The target is a protein from Candidate Phyla bacteria that contains a flavin reductase-like domain. The site of interest spreads across strands, short helices and loops, mixing charged side chains with aromatic and aliphatic ones.

Target sequence: MKIEVRSNHTRIIHPKHTYLVTSISKDGKGNVCAVAWASPVSHDPPLLMIALQHGHKTTANIKETGIFTINIPSYKLRDQVIAAGTRSGWDVDKIETIPLTFKEGKTGCPVIEECIGWVECTVRDRYRCGDHTVFVGEVISTMAEETHWKGYWDNPEILLHYGGDQFGMGKKT

The starting design is a 64-residue helical minibinder: MSEELEELYQYVKREAKKQGKEAAFNRAGKHLLKLLEEDPPDEEDVEDAIYRMLNIVYPRYFNQ

Computed backbone of the complex, before any changes:
Amino acid sequence: MKIEVRSNHTRIIHPKHTYLVTSISKDGKGNVCAVAWASPVSHDPPLLMIALQHGHKTTANIKETGIFTINIPSYKLRDQVIAAGTRSGWDVDKIETIPLTFKEGKTGCPVIEECIGWVECTVRDRYRCGDHTVFVGEVISTMAEETHWKGYWDNPEILLHYGGDQFGMGKKT
Amino acid sequence: MSEELEELYQYVKREAKKQGKEAAFNRAGKHLLKLLEEDPPDEEDVEDAIYRMLNIVYPRYFNQ
């Protein structure tokens, strides 16, 4: 028997693959945040979207510079993803304090070496959607760890977000 | 973001420990209303600033 869901309605489409989104300000200062609300939106041209809360440092950075990177963590980065999602980039330099290795990507936006891959994007469009801004990004560069990529992700253990502080692991069977 | 909006955010951040988060936020809100009447910044910047200040009062970690 089903029950009526009266709050947290968007969690009905969770669990979702959890990403680390990196950004850079006009001053060259990087930031990282945890994002579950991302999706492909076009195959040709290749476009991806992310939804970010208004007032977050990452949102401000992307509005300034028009670039962002979606980094794909495996489950072993769970603690780093949680740290990125529970701290404000306005208060803390997350690039310096979270134990991850950040390198300069092709766009100038940071990429995360420990992730199994990343996709660097330039913003094509943005839309204010309630308490989030949706950024539609055109793909500029996509890198994948060779041992996990066969034209699709071949059996990595991924981090899943269920809602609130609830996380899990996903694996291809 | 305008200099005036950044100053309001810094006020809330600084004064929340002294006056309490809600009192600091409410006082910043009164200044914001005056700014909107006299020299309104871009509407999008105002909305972003409001959310930025609100996040001091009610942090919304993992709000996805």

Every structure and binding outcome here comes from computation, and none has been measured. Each variant is compared with the parent sequence, meaning the best design up to that point.

What happens with E44D, which shortens an acidic side chain on the binder's third helix?

Result: The variant is predicted to bind more weakly. In the parent, Glu44 forms salt bridges with the target's Lys63, Arg126 and Arg128, and also rests against Arg128. With aspartate, the binder cannot be placed reliably. The charge is the same, so reach probably matters here.

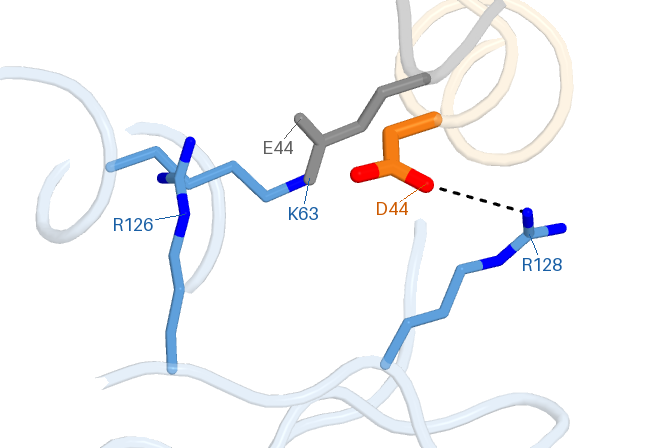
E44D beside target Lys63, Arg126 and Arg128, with the old side chain in gray, the new one in orange and target residues in blue. Here and below, any dashes link polar atoms that lie close in one sampled model; the text follows the consensus of the predictions, so the two can differ.

How does R52E, a charge reversal on the same helix, fare?

Result: Predicted binding is sharply reduced. Arg52 lies against the target's Trp90, whereas the glutamate variant has no dependable bound structure. Arginine's flat, positive tip generally pairs well with an aromatic ring, and a carboxylate is likely a poor replacement.

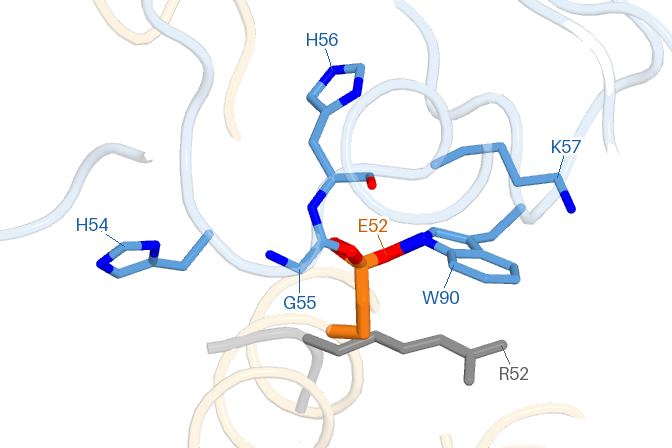
R52E near target His54, Gly55 and Trp90.

What does D48E/R60M/Q64Y do, changing the third helix and the tail after it?

Result: It is far inferior by the score. In the parent, Asp48 pairs with target Lys63 and Arg128, Arg60 pairs with Asp131, and Gln64 touches Trp37. The variant's placement is uncertain. Disturbed salt bridges are a plausible cause, but no one substitution can be blamed.

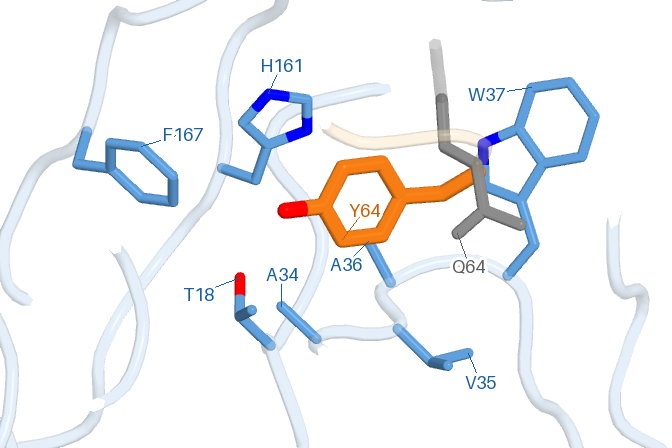
The Q64Y substitution near target Val35, Trp37 and His161.

What comes of E47A, which trims a binder glutamate to a methyl group?

Result: Predicted binding is reduced. Glu47 makes a salt bridge with target Arg128 that alanine cannot form, and the modelled complex becomes unreliable. The binder's neighboring acids apparently do not make up the loss.

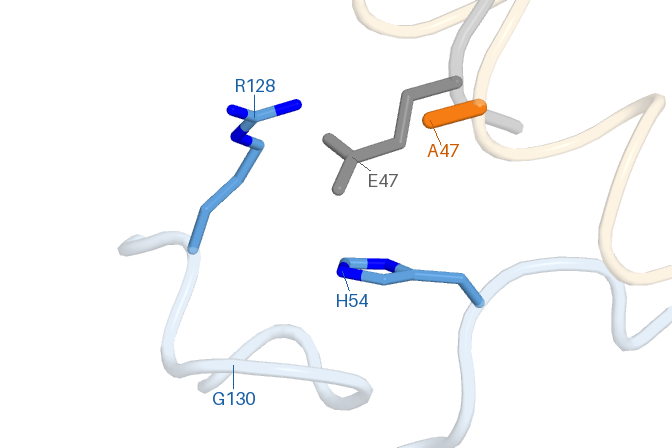
E47A beside target His54 and Arg128.

How does Q64N, a shorter amide at the binder's C-terminus, compare?

Result: Predicted binding is essentially unchanged, and the parent stays. Asn64 keeps the contact with target Trp37 and adds hydrogen bonds to the backbone of Ala36, Trp37 and Ala51, while binder Phe62 picks up Ala34. Extra contacts at a chain end need not add up to a better design.

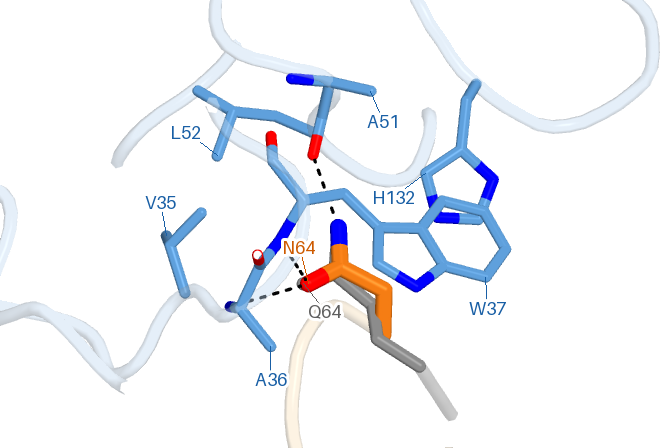
Q64N among target Ala36, Trp37 and Ala51.

What about D48Y, an aromatic ring in place of a third-helix acid?

Result: This variant is predicted to bind much more weakly. Asp48 bridges to target Lys63 and Arg128, and with tyrosine no convincing arrangement emerges. The lost charge, the added bulk or both could be responsible.

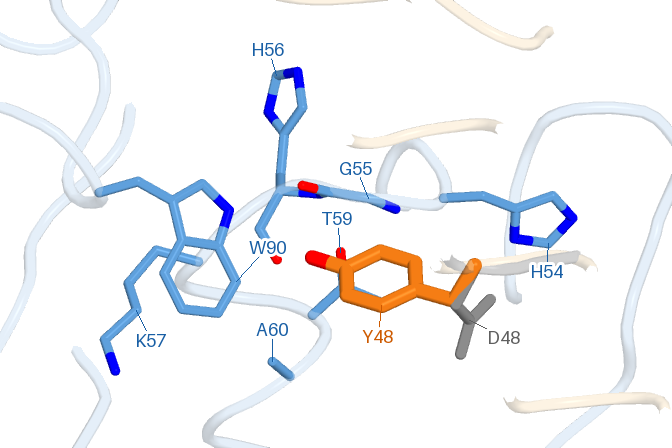
D48Y, with the variant laid onto the parent's pose, near target His54, Lys57 and Trp90.

Where does the combination E47S/Y51M/R60Q land?

Result: It falls far below the parent by the score. Before the change, binder Glu47 pairs with Arg128, Tyr51 sits against His54 and Asp131, and Arg60 pairs with Asp131. Afterward the pose is too uncertain to read. Losing the Glu47 charge probably contributes, as E47A suggests, but the effects cannot be separated.

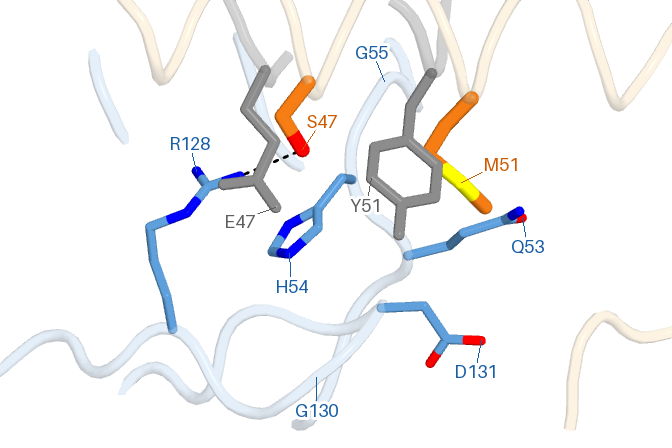
The Y51M and E47S substitutions near target His54, Arg128 and Asp131.

What does the small acid of R52D do at binder position 52?

Result: Predicted binding drops steeply. Arg52's contact with target Trp90 gives way to a complex that cannot be modelled with confidence. Both acids fare badly here, which suggests that the spot dislikes negative charge, needs arginine's long side chain, or both.

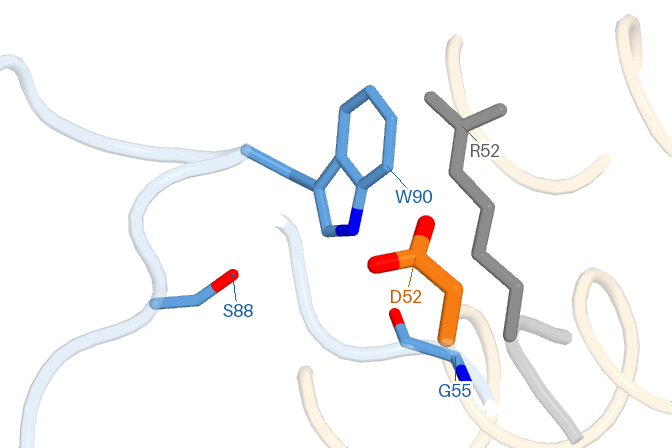
R52D near target Gly55, Ser88 and Trp90.

How does the hydrophobic substitution E47L perform?

Result: The variant is markedly inferior by the score. Leucine cannot reproduce the salt bridge from Glu47 to target Arg128, and no trustworthy pose is found. Nonpolar bulk seems to be no substitute for charge.

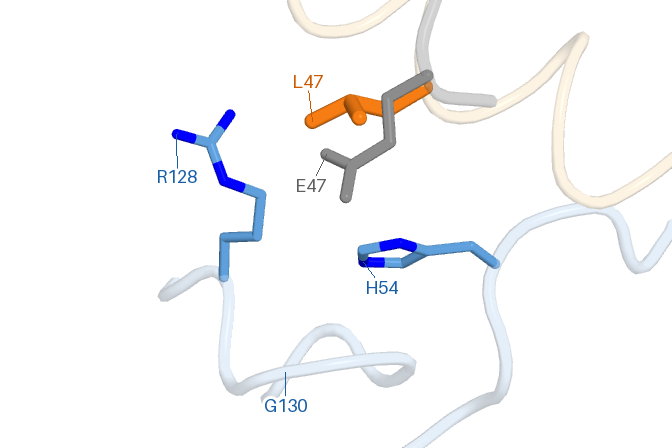
E47L beside target His54 and Arg128.

And E47R, which makes the same position positive?

Result: It is predicted to bind more weakly. Arginine puts a like charge where Glu47 paired with target Arg128, and the binder's position becomes doubtful. Alanine, leucine and arginine all lack the carboxylate, the likely common cause. The contacts do not explain why leucine costs the most.

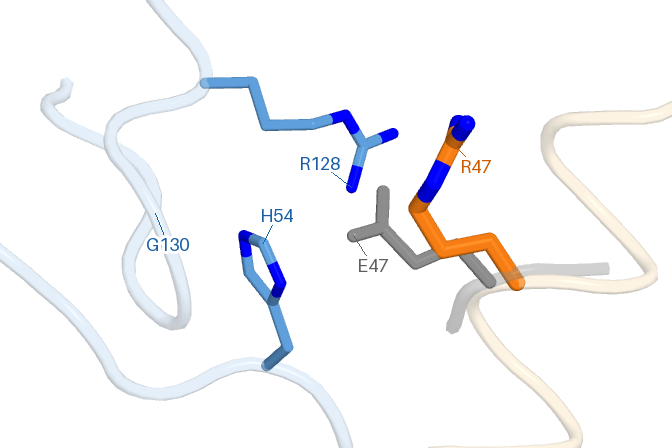
E47R near target Arg128 and Gly130.

What follows from E44M, a long but neutral side chain?

Result: Predicted binding is greatly reduced. Methionine cannot make Glu44's salt bridges to target Lys63, Arg126 and Arg128, and the model does not settle on a clear complex. Taken with E44D, this implies that the position needs both length and charge.

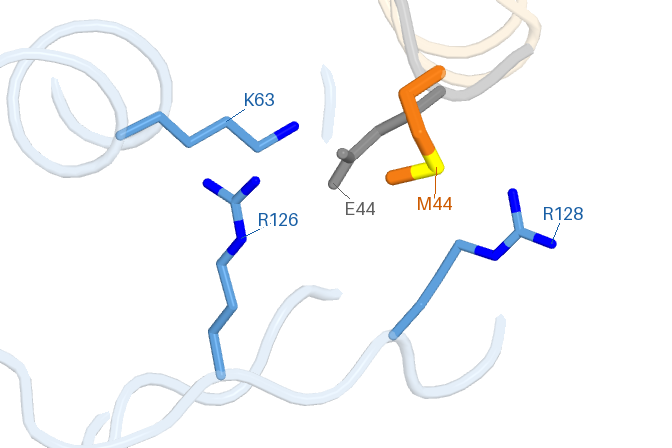
E44M facing target Lys63, Arg126 and Arg128.

What is the effect of Y61W, a larger ring in the binder's tail?

Result: The score is about level, so the parent is retained. Tyr61 touches target Thr86, while Trp61 spreads over Gly85, Thr86 and Arg87. Binder Arg60 also gains contact with Gln53, and Asn63 with His56. The spot appears to accept either ring without rewarding the larger one.

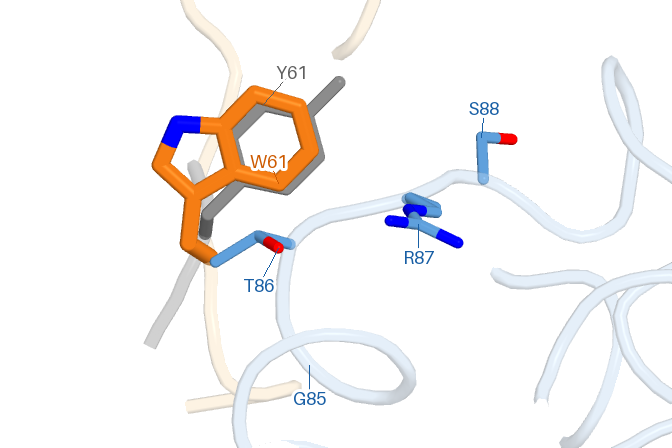
Y61W alongside target Gly85, Thr86 and Arg87.

How does Q64I, a hydrophobic final residue, fare?

Result: Predicted binding hardly moves, and the substitution is not kept. Where Gln64 leaned on target Trp37, Ile64 nestles against Ala34 and Val35 and hydrogen-bonds to Trp37 through its own backbone. Glutamine, asparagine and isoleucine perform alike, suggesting a permissive position.

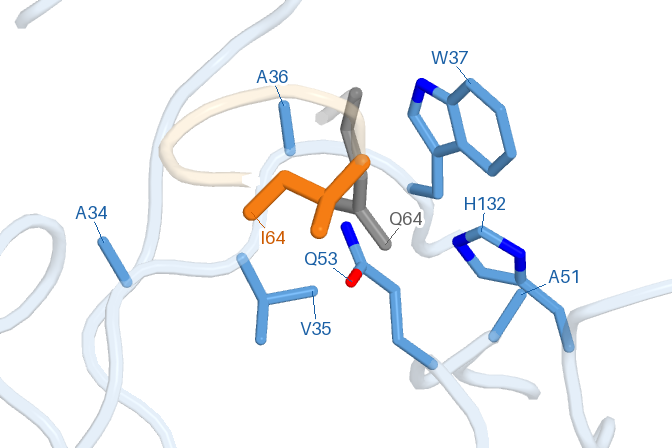
Q64I near target Ala34, Val35 and Trp37.

What happens when E44D/Y51F/Y61I are made together?

Result: The variant is predicted to bind far more weakly. The substitutions alter Glu44 at the target's basic cluster, Tyr51 against His54 and Asp131, and Tyr61 against Thr86, leaving no reliable pose. E44D alone was less damaging, so one or both tyrosine substitutions probably add to the loss.

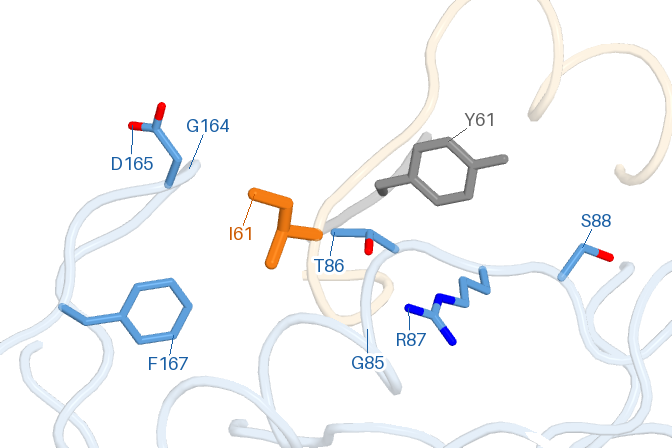
The Y61I substitution near target Gly85, Thr86 and Arg87.

What does A24R, on the binder's second helix, do?

Result: Predicted binding is improved, and this becomes the parent sequence. Ala24 has no consistent contact with the target, but Arg24 lies against Asp91 and forms a salt bridge with it. Binder Lys13 gives up its own bridge to Asp91, so arginine may simply be the better-placed partner.

Other shifts could also contribute. Binder Asp45 gains a salt bridge with target Lys63, Phe62 reaches Asp165, and Gln64 trades Trp37 for a hydrogen bond to the backbone of Gly164.

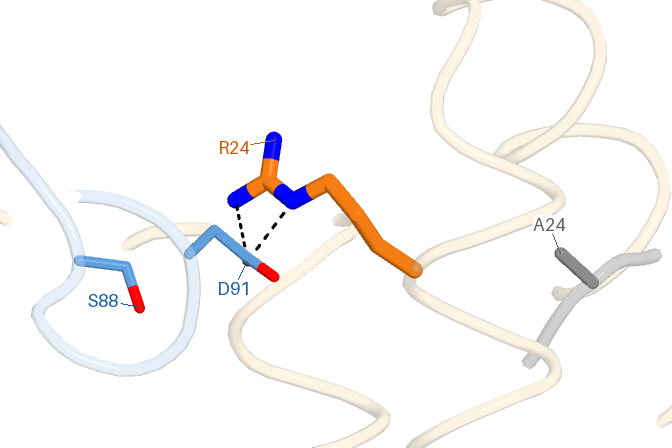
A24R, with the old binder laid onto the new pose, near target Ser88 and Asp91.

How does H31K, further along the second helix, compare?

Result: It is superior by the score and is carried forward alongside A24R. Neither His31 nor Lys31 touches the target consistently, so contacts do not explain the gain. Lysine generally favors helices more than histidine does, and an effect on the binder's own fold is possible.

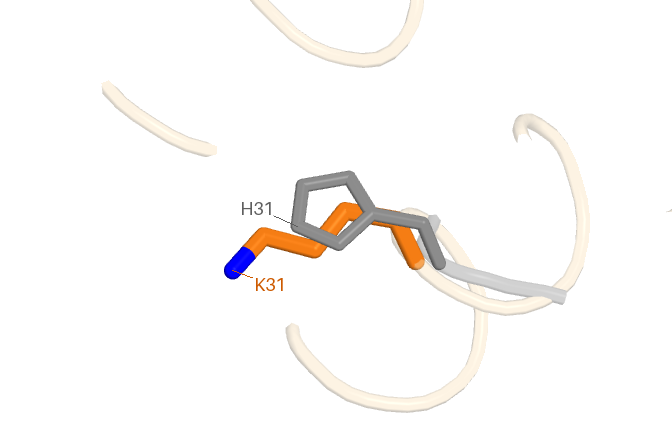
Close-up of H31K, with no target residue near enough to draw.

What about E44R, a charge reversal on the updated parent?

Result: Predicted binding is severely reduced. Glu44's salt bridges with target Lys63, Arg126 and Arg128 give way to an ill-defined complex. Repulsion from this positive cluster is a likely reason, consistent with glutamate outperforming every replacement tried here.

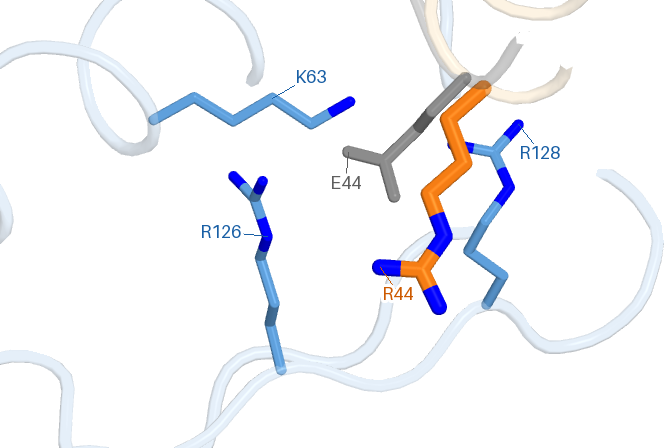
E44R facing target Lys63, Arg126 and Arg128.

What comes of E22T, which removes an acid from the second helix?

Result: Predicted binding stays much the same, and the parent keeps Glu22. Neither glutamate nor threonine makes lasting contact with the target, so this charge appears to matter little.

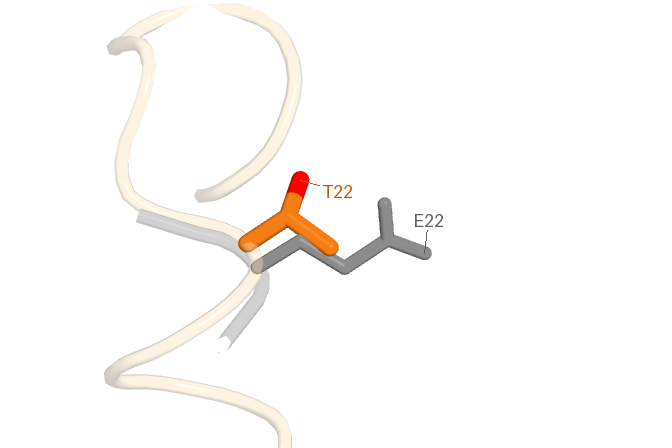
Close-up of E22T, with no target residue in range to draw.

How does G29A/A49V/I50Q, spanning the second and third helices, perform?

Result: The variant is predicted to bind more tightly and becomes the parent. None of these positions contacts the target steadily, before or after. Elsewhere, binder Asn55 loses a hydrogen bond to the backbone of His54, and the backbone of Gln64 loses one to Gln53, so the contacts do not account for the gain. Alanine may steady the helix better than glycine, and valine may fill more space within the binder, but no substitution can be credited individually.

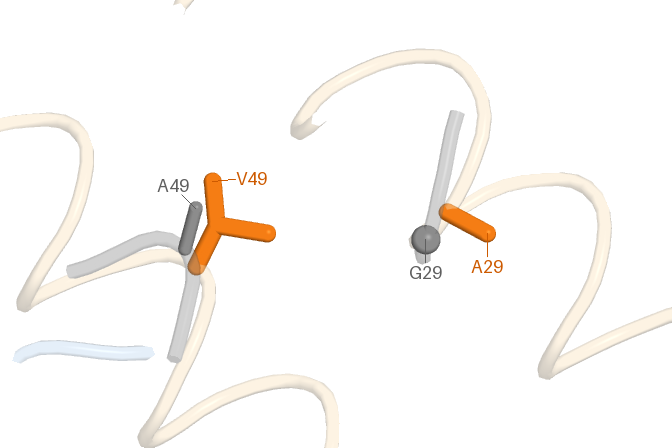
The G29A and A49V substitutions, with no target residue close enough to show.

The best design overall carries A24R/G29A/H31K/A49V/I50Q. It is far superior to the start by the score, and its interface is modelled with confidence.

Final sequence: MSEELEELYQYVKREAKKQGKEARFNRAAKKLLKLLEEDPPDEEDVEDVQYRMLNIVYPRYFNQ

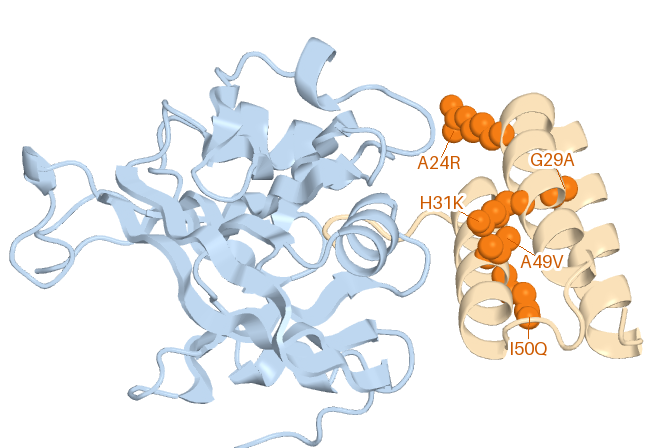
The final complex, with the target in pale blue, the binder in pale orange and side chains that differ from the start as orange spheres.

For this target, the predictions favor an acidic third helix facing the basic cluster of Lys63, Arg126 and Arg128. That means glutamate at binder positions 44 and 47 and aspartate at 48, with Asp45 also pairing with Lys63. They favor positive side chains toward the target's Trp90 and Asp91: Arg52 against the ring, and Arg24 at the acid, joined by Arg27 in the final model.

Binder Tyr51 covers target His54 and Asp131, and Arg60 pairs with Asp131. Both are sensible to keep, though they were only changed in combinations. In the tail, Phe62 sits among target Ile82, Gly85, Thr86, His161 and Phe167, while Asn63 hydrogen-bonds with His56 and the nearby backbone. These suggest an aromatic and a polar side chain respectively, but neither position was varied.

The predictions argue against shortening Glu44, removing or reversing the charge at 44 or 47, and placing tyrosine at 48 or an acid at 52. Position 61 accepts tyrosine or tryptophan, and 64 accepts either amide or isoleucine. With the charged contacts preserved, positions away from the interface are worth exploring too, since some of the predicted gains arise there.